# Fitting a nanobody to a helical face of acylphosphatase

A phenylalanine sits on a helix of this acylphosphatase from Aspergillaceae, with isoleucines, an aspartate and a lysine as neighbours. What should a nanobody offer such a mixture of greasy and charged side chains?

The target's sequence: MADLVQILFSVSGSVQGPTLIIYRDFTQKAAVRQKLKGWCRNTTCGRVEGEVQGDQAAMKKFLQEIDKGPRMSHVVKVEKKNMEPHEREDSFEVLRTGESMFHSGS

The starting nanobody: QVQLVESGGGLVQPGGSLRLSCAASGFTFRDYSFIWVRQAPGKGPEWIAYINEDGDTVRDDSTKGRFTISRDNAKNTLYLQMTSLKPEDTALYYCARLDPDDYDPDYRGPGTQVTVSS

Predicted structure:
């Protein structure tokens, strides 16, 4: 659609211990509230990363929420890459921990 | 009305075990995530365990895997299984419900005292 956007994102900061998992779950709830599609996960390097697709206005609200984060987190940086939207399931899922998509050095 | 009530605390010797319970009422328990928090005298609150609606859990590294959070949705009850207790675990332990939108604790119980001493 004309206003459909998709981004890849990576969030770093003070998201260690229980806060890291809480931030991941907070991110999913924020995306579902905005009716966005995609997924998020923790990374082995202590980030929350994911892919999110949906309406441009809803995306803006979502990015504002994750930049703020839940009260007990301290977000330092939100990295983003725009992507060409592709067809995907009508859901926002939490995936198991994986390697960062924003780090290179295989 | 939302209510959380902890039980199972007490005096225990070092190396001992306790199972804390947090009985919930006044809301749909299965729809919420929860935490256990402890607070020792003169210290700030310390988050020690988290469980989400799907049963995924996280433990704080400071407990070195000695504490396990769990939930029983049929009984509307949250648990904290504590093993290998140490004097530094002495604290007031309470459960808290997390707001599903901002993940701030919105309701907590009065807590149950755990005292680890010879």
């Amino acid at each position: 659609m004309a206003d459909l956007v998709q981004i890849l994102f990576s969030v770093s900061g003070s998201v260690q211990g229980p806060t890291l998992i809480i931030y991941r779950d907070f991110t999913q709830k924020a995306a579902v509230r905005q009716k966005l599609k995609g997924w998020c996960r923790n990374t082995t390097c202590g980030r929350v990363e994911g892919e999110v697709q949906g309406d441009q206005a809803a995306m803006k609200k979502f990015l504002q929420e994750i930049d703020k984060g839940p009260r007990m987190s301290h977000v330092v940086k939100v990295e983003k890459k725009n992507m060409e939207p592709h067809e995907r399931e009508d859901s926002f899922e939490v995936l198991r921990t994986g390697e960062s998509m924003f780090h290179s050095g295989s | 009305q939302v209510q959380l009530v902890e039980s199972g605390g007490g005096l225990v010797q070092p190396g001992g075990s306790l199972r804390l319970s947090c009985a919930a009422s006044g809301f749909t328990f299965r729809d919420y995530s929860f935490i256990w928090v402890r607070q020792a005298p003169g210290k700030g609150p310390e988050w020690i365990a988290y469980i989400n609606e799907d049963g995924d859990t996280v433990r704080d590294d400071s407990t070195k895997g000695r504490f396990t959070i769990s939930r029983d949705n049929a009984k509307n009850t949250l648990y904290l299984q504590m093993t290998s207790l140490k004097p530094e675990d002495t604290a007031l332990y309470y459960c808290a419900r997390l707001d599903p939108d901002d993940y701030d604790p919105d309701y907590r119980g009065p807590g149950t005292q755990v005292t680890v001493s010879s």

Every structure and binding effect here is a computed guess, presumably reasonable but never measured. Numbering runs sequentially along each chain, without an antibody scheme.

## CDR2 against the target helix

What does V58A, which trims a CDR2 side chain, do to the starting design? Predicted affinity is higher, and this candidate becomes the running best. The starting nanobody cannot be placed reliably, whereas A58 rests against target P18 and I21. Alanine's methyl group may fit where branched valine is too bulky.

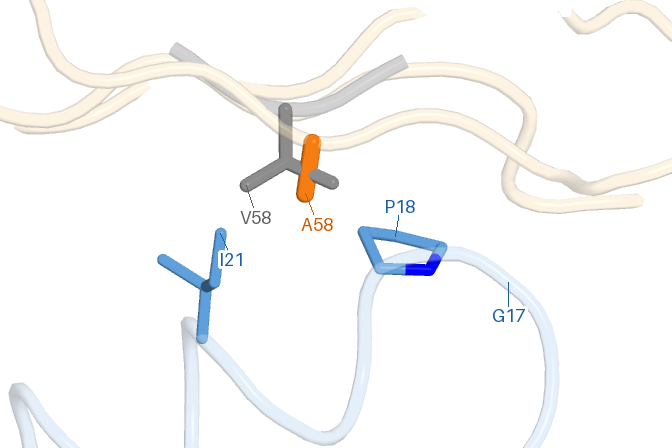
V58A beside target G17, P18 and I21, with the old side chain gray, the new one orange and target residues blue. In every panel, a dashed line is a polar contact in that particular model; some don't hold up in repeat predictions, and the text doesn't count them.

How about Y50R/D101Y, in CDR2 and CDR3? Predicted affinity is far lower, so neither edit stays. Y50 had lain across target P18, I21, I22 and D25, hydrogen-bonding to the aspartate, while the binder's D101 formed a salt bridge with target R33. Now no dependable pose emerges. Arginine may be a poor substitute for a broad ring, but either edit could be responsible.

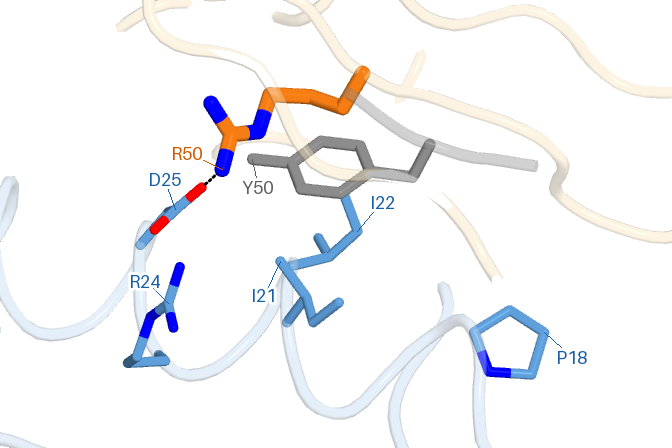
Y50R with target P18, I21, I22, R24 and D25.

Does adding a hydroxyl through A58S matter? Predicted affinity is essentially unchanged, and alanine stays. Serine meets the same target residues, P18 and I21, although the binder's D60 loses its hydrogen bond to the backbone of target G17. Taken with valine, this suggests that small size is what counts here.

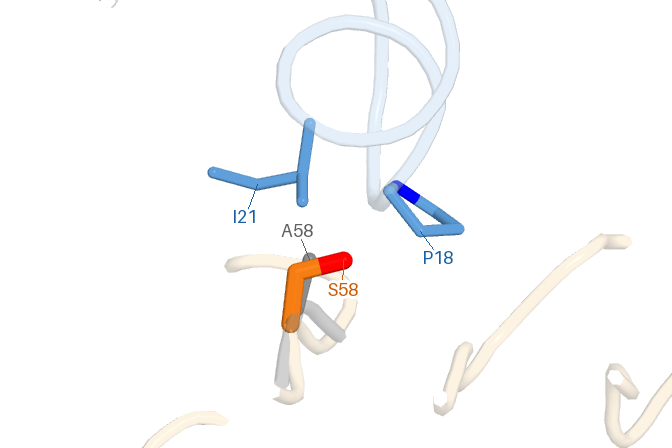
A58S next to target P18 and I21.

## CDR3 and the target phenylalanine

What happens when Y103V swaps a CDR3 ring for a short branch? The candidate has lower predicted affinity and is dropped. Tyrosine had covered target I22, D25 and F26; with valine, the nanobody's placement becomes uncertain. Valine is hydrophobic but probably lacks the reach.

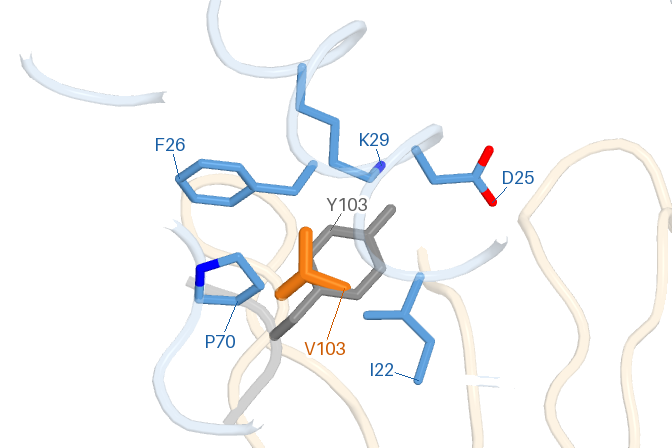
Y103V with target I22, D25, F26, K29 and P70.

And an acid at the same position, Y103D? Predicted affinity is much lower than for the running best, so tyrosine remains. Its packing again gives way to an unsettled pose. Aspartate offers little nonpolar surface and might also be repelled by target D25.

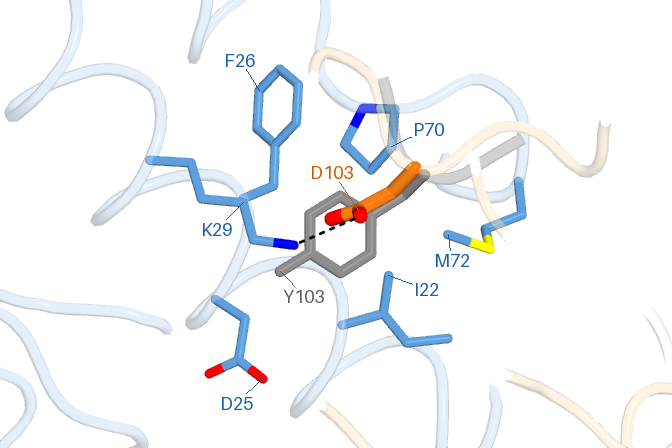
Y103D among target residues including I22, D25 and F26.

What follows from Y103F/D104G, which removes a hydroxyl and the neighbouring acid? Predicted affinity holds about level, and the running best stands. F103 covers target I22, D25 and F26 as tyrosine did, and also K29, suggesting that the ring matters more than the hydroxyl. G104 only grazes target R71, where aspartate had packed and formed a salt bridge. The binder's D102 may compensate, since it now leans on that arginine and the two backbones share a hydrogen bond.

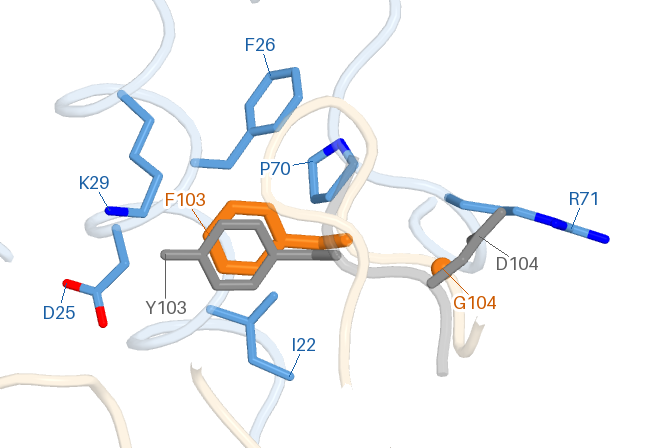
Y103F/D104G with target I22, D25, F26, K29, P70 and R71.

## The charged rim and the patch beside it

Suppose E53D/D101E shortens a CDR2 acid and lengthens one in CDR3: what then? Predicted affinity comes out higher, and both edits join the running best. D53 preserves the salt bridge to target K29. At position 101, the binder trades a salt bridge with target R33 for packing and a hydrogen bond involving backbone. Charge is conserved, so a better geometric fit is plausible, though neither edit can claim it alone.

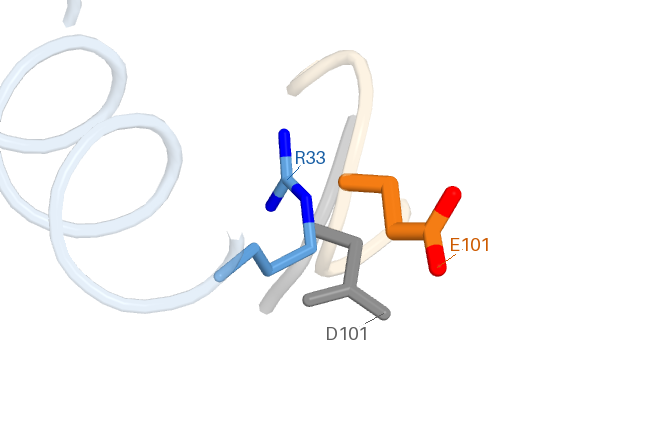
D101E beside target R33.

Where does I35Y/R59A, in CDR1 and CDR2, take us? To lower predicted affinity, so we leave it behind. I35 had only brushed target I22, while Y35 presses against target P18, I22 and M72. Binder position 59 stays marginal, skimming target P18 but no longer G17. The binder's N52 gains packing on target D25, yet framework W47 loses its hold on target I22. The new ring may be displacing a useful neighbour.

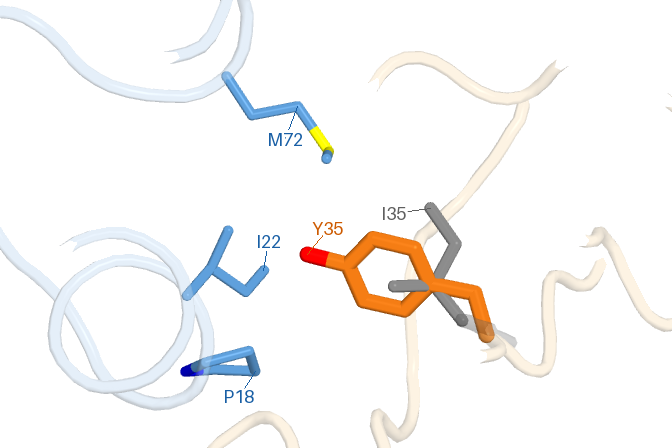
I35Y with target P18, I22 and M72.

What of the adjacent CDR3 edits D102L/Y103N? Predicted affinity falls far lower, and the pair is discarded. L102, like the aspartate before it, hardly reaches the target. Y103 had spanned target I22, D25, F26, K29 and P70; asparagine retains only I22 and F26, adding a hydrogen bond to the isoleucine's backbone. The salt bridges from binder D53 to target K29 and binder D104 to target R71 also vanish. Losing the ring may loosen the wider interface.

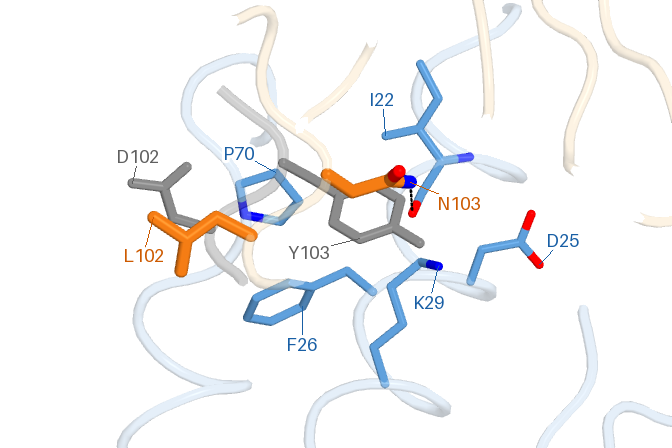
D102L/Y103N with target I22, D25, F26, K29 and P70.

How does CDR2 respond to a charge reversal, D53R? Predicted affinity is lower, so aspartate stays. Its salt bridge with target K29 is replaced by a close approach of positive charges, which presumably repel. Elsewhere, binder E101 exchanges packing on target R33 for a salt bridge, and binder D104 loses its bridge to target R71.

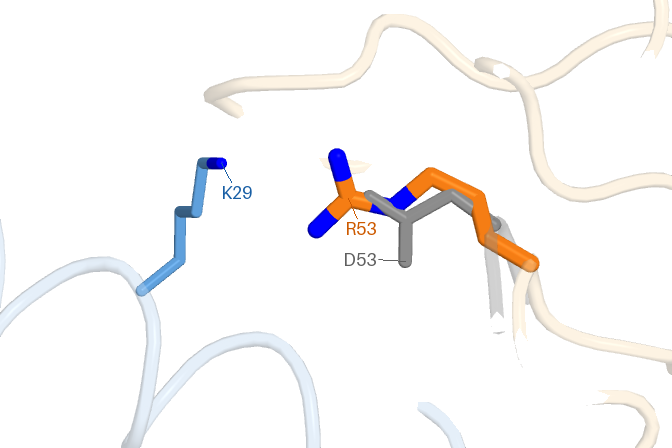
D53R beside target K29.

## Around target R71

What does a ring do in place of a CDR3 acid, as in D104F? It lowers predicted affinity and is not kept. Phenylalanine still lies against target R71 but gives up aspartate's salt bridge and hydrogen bond to that residue's backbone. Binder D102 picks up similar interactions, apparently without making up the difference. Meanwhile binder Y50 loses packing on target D25, and binder Y103 on target P70, so the added bulk may disturb other contacts.

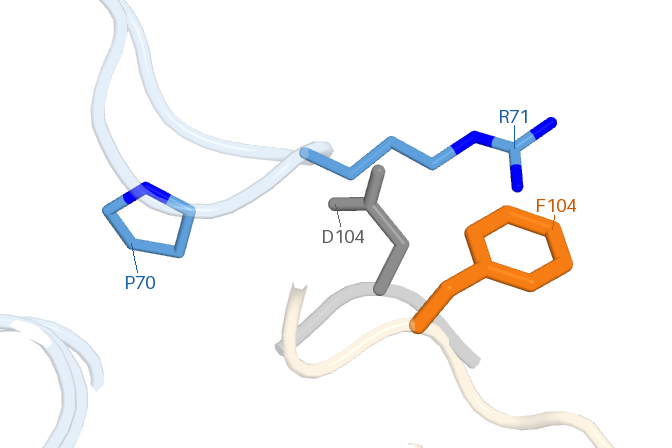
D104F with target P70 and R71.

One step along CDR3, what comes of P105M? Predicted affinity is lower, and proline remains. It had only a glancing contact with target R71, and methionine finds no stable partner. Binder N52 gains packing on target D25, but binder Y50 loses packing there and on target P18, while binder D60 loses its bond to target G17. Proline's rigidity may help by shaping the loop.

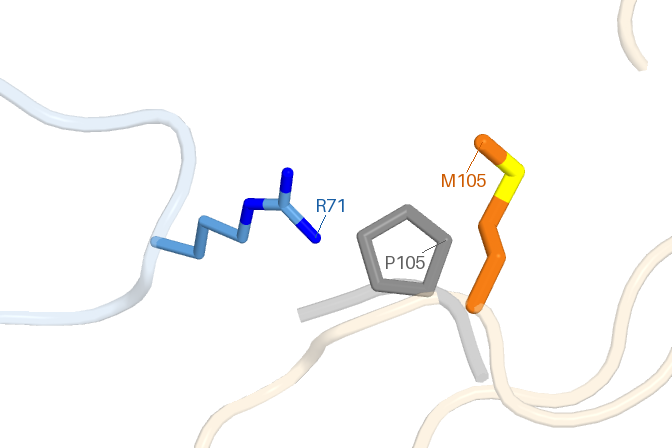
P105M near target R71.

## The edges and centre of the interface

How does R59G/D102T fare, removing a charge from each of CDR2 and CDR3? Its predicted affinity is higher, making it the running best. Before and after, binder position 59 merely skims target G17 and P18, and position 102 skims target F26 and P70. These contacts do not explain the gain.

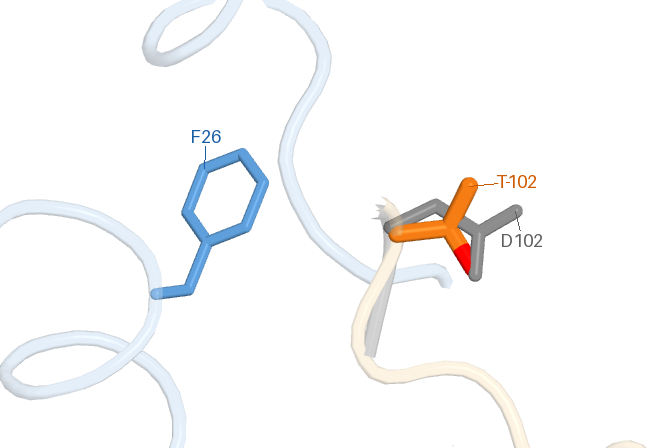
D102T near target F26.

What if CDR2 takes on both a ring and an acid, with N52W/G59D? Predicted affinity is much lower, and neither is carried forward. N52 had hydrogen-bonded to target D25, with the binder's G59 at the fringe; the candidate has no trustworthy pose. Tryptophan could crowd the helix, though its effect cannot be separated from the aspartate's.

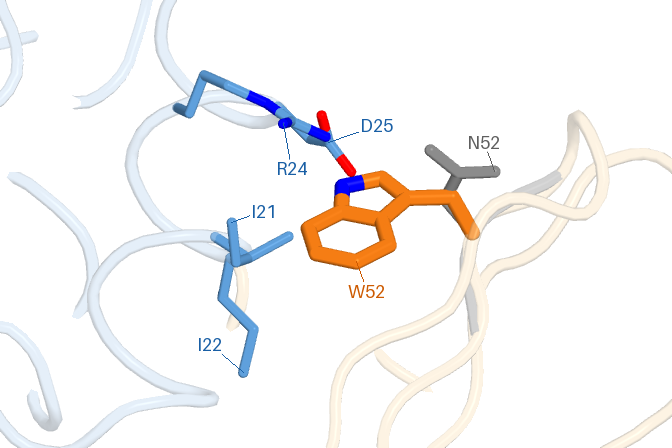
N52W laid onto the earlier design's pose, with target I21, I22, R24 and D25.

What would you expect from G59T/D104Y? Far lower predicted affinity is the answer, leaving the running best in place. T59 just grazes target P18. Y104 keeps aspartate's packing on target R71 but loses the hydrogen bond to its backbone. New contacts join binder W47, D56 and E101 to target R71, R24 and R33, respectively, without rescuing the candidate. As with D104F, a ring seems ill suited here, although threonine may contribute.

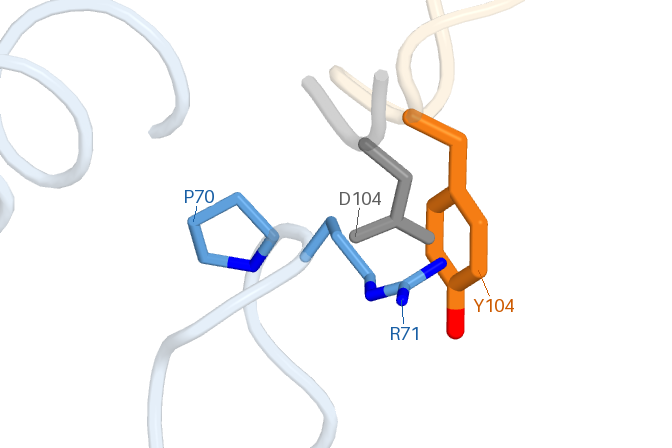
D104Y with target P70 and R71.

How does leucine compare with tyrosine in Y103L? Predicted affinity is lower, so tyrosine is retained. Leucine reaches target I22, D25, F26 and K29 but misses P70. Binder D56 gains a salt bridge to target R24 and binder E101 a hydrogen bond to target R33, while binder D53 loses its bridge to target K29. A flat ring probably fits this surface better than a branched chain.

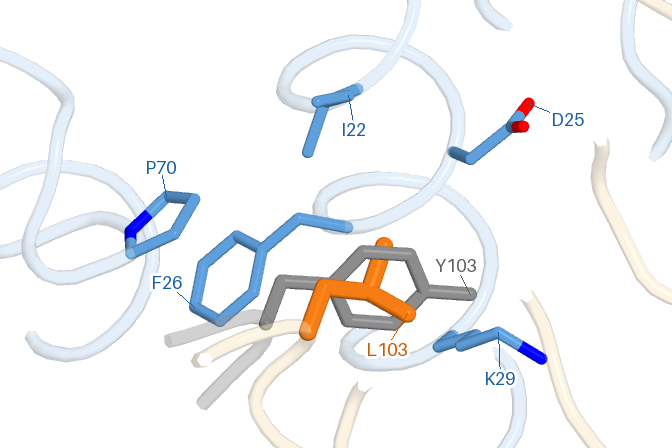
Y103L with target I22, D25, F26, K29 and P70.

## The whole interface

The best design overall carries E53D/V58A/R59G/D101E/D102T, with a confidently modelled interface and far higher predicted affinity than the start.

Its sequence: QVQLVESGGGLVQPGGSLRLSCAASGFTFRDYSFIWVRQAPGKGPEWIAYINDDGDTAGDDSTKGRFTISRDNAKNTLYLQMTSLKPEDTALYYCARLDPETYDPDYRGPGTQVTVSS

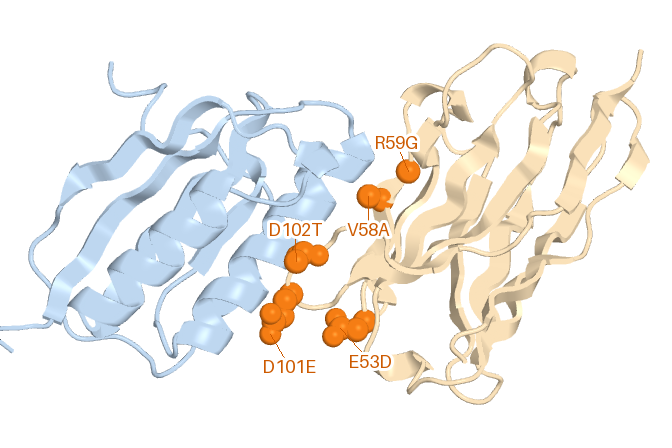
The final complex, with the target pale blue, the binder pale orange and side chains that differ from the start as orange spheres.

So what does this target want? The predictions favor an aromatic ring at binder position 103, tyrosine or probably phenylalanine, spread over target I22, D25 and F26. Binder W47 and Y50 cover the neighbouring nonpolar surface, and binder Y50 and N52 hydrogen-bond to target D25. Position 58 is best kept small against target P18 and I21.

Around that core, the predictions favor acids facing the target's basic residues: binder D53 at target K29, E101 at target R33 and D104 at target R71. They disfavor a positive charge at binder position 53, a nonaromatic residue at 103, a ring at 104 and methionine in place of proline at 105. Extra bulk at 35 or 52 also looks best avoided, though that evidence comes only from paired edits.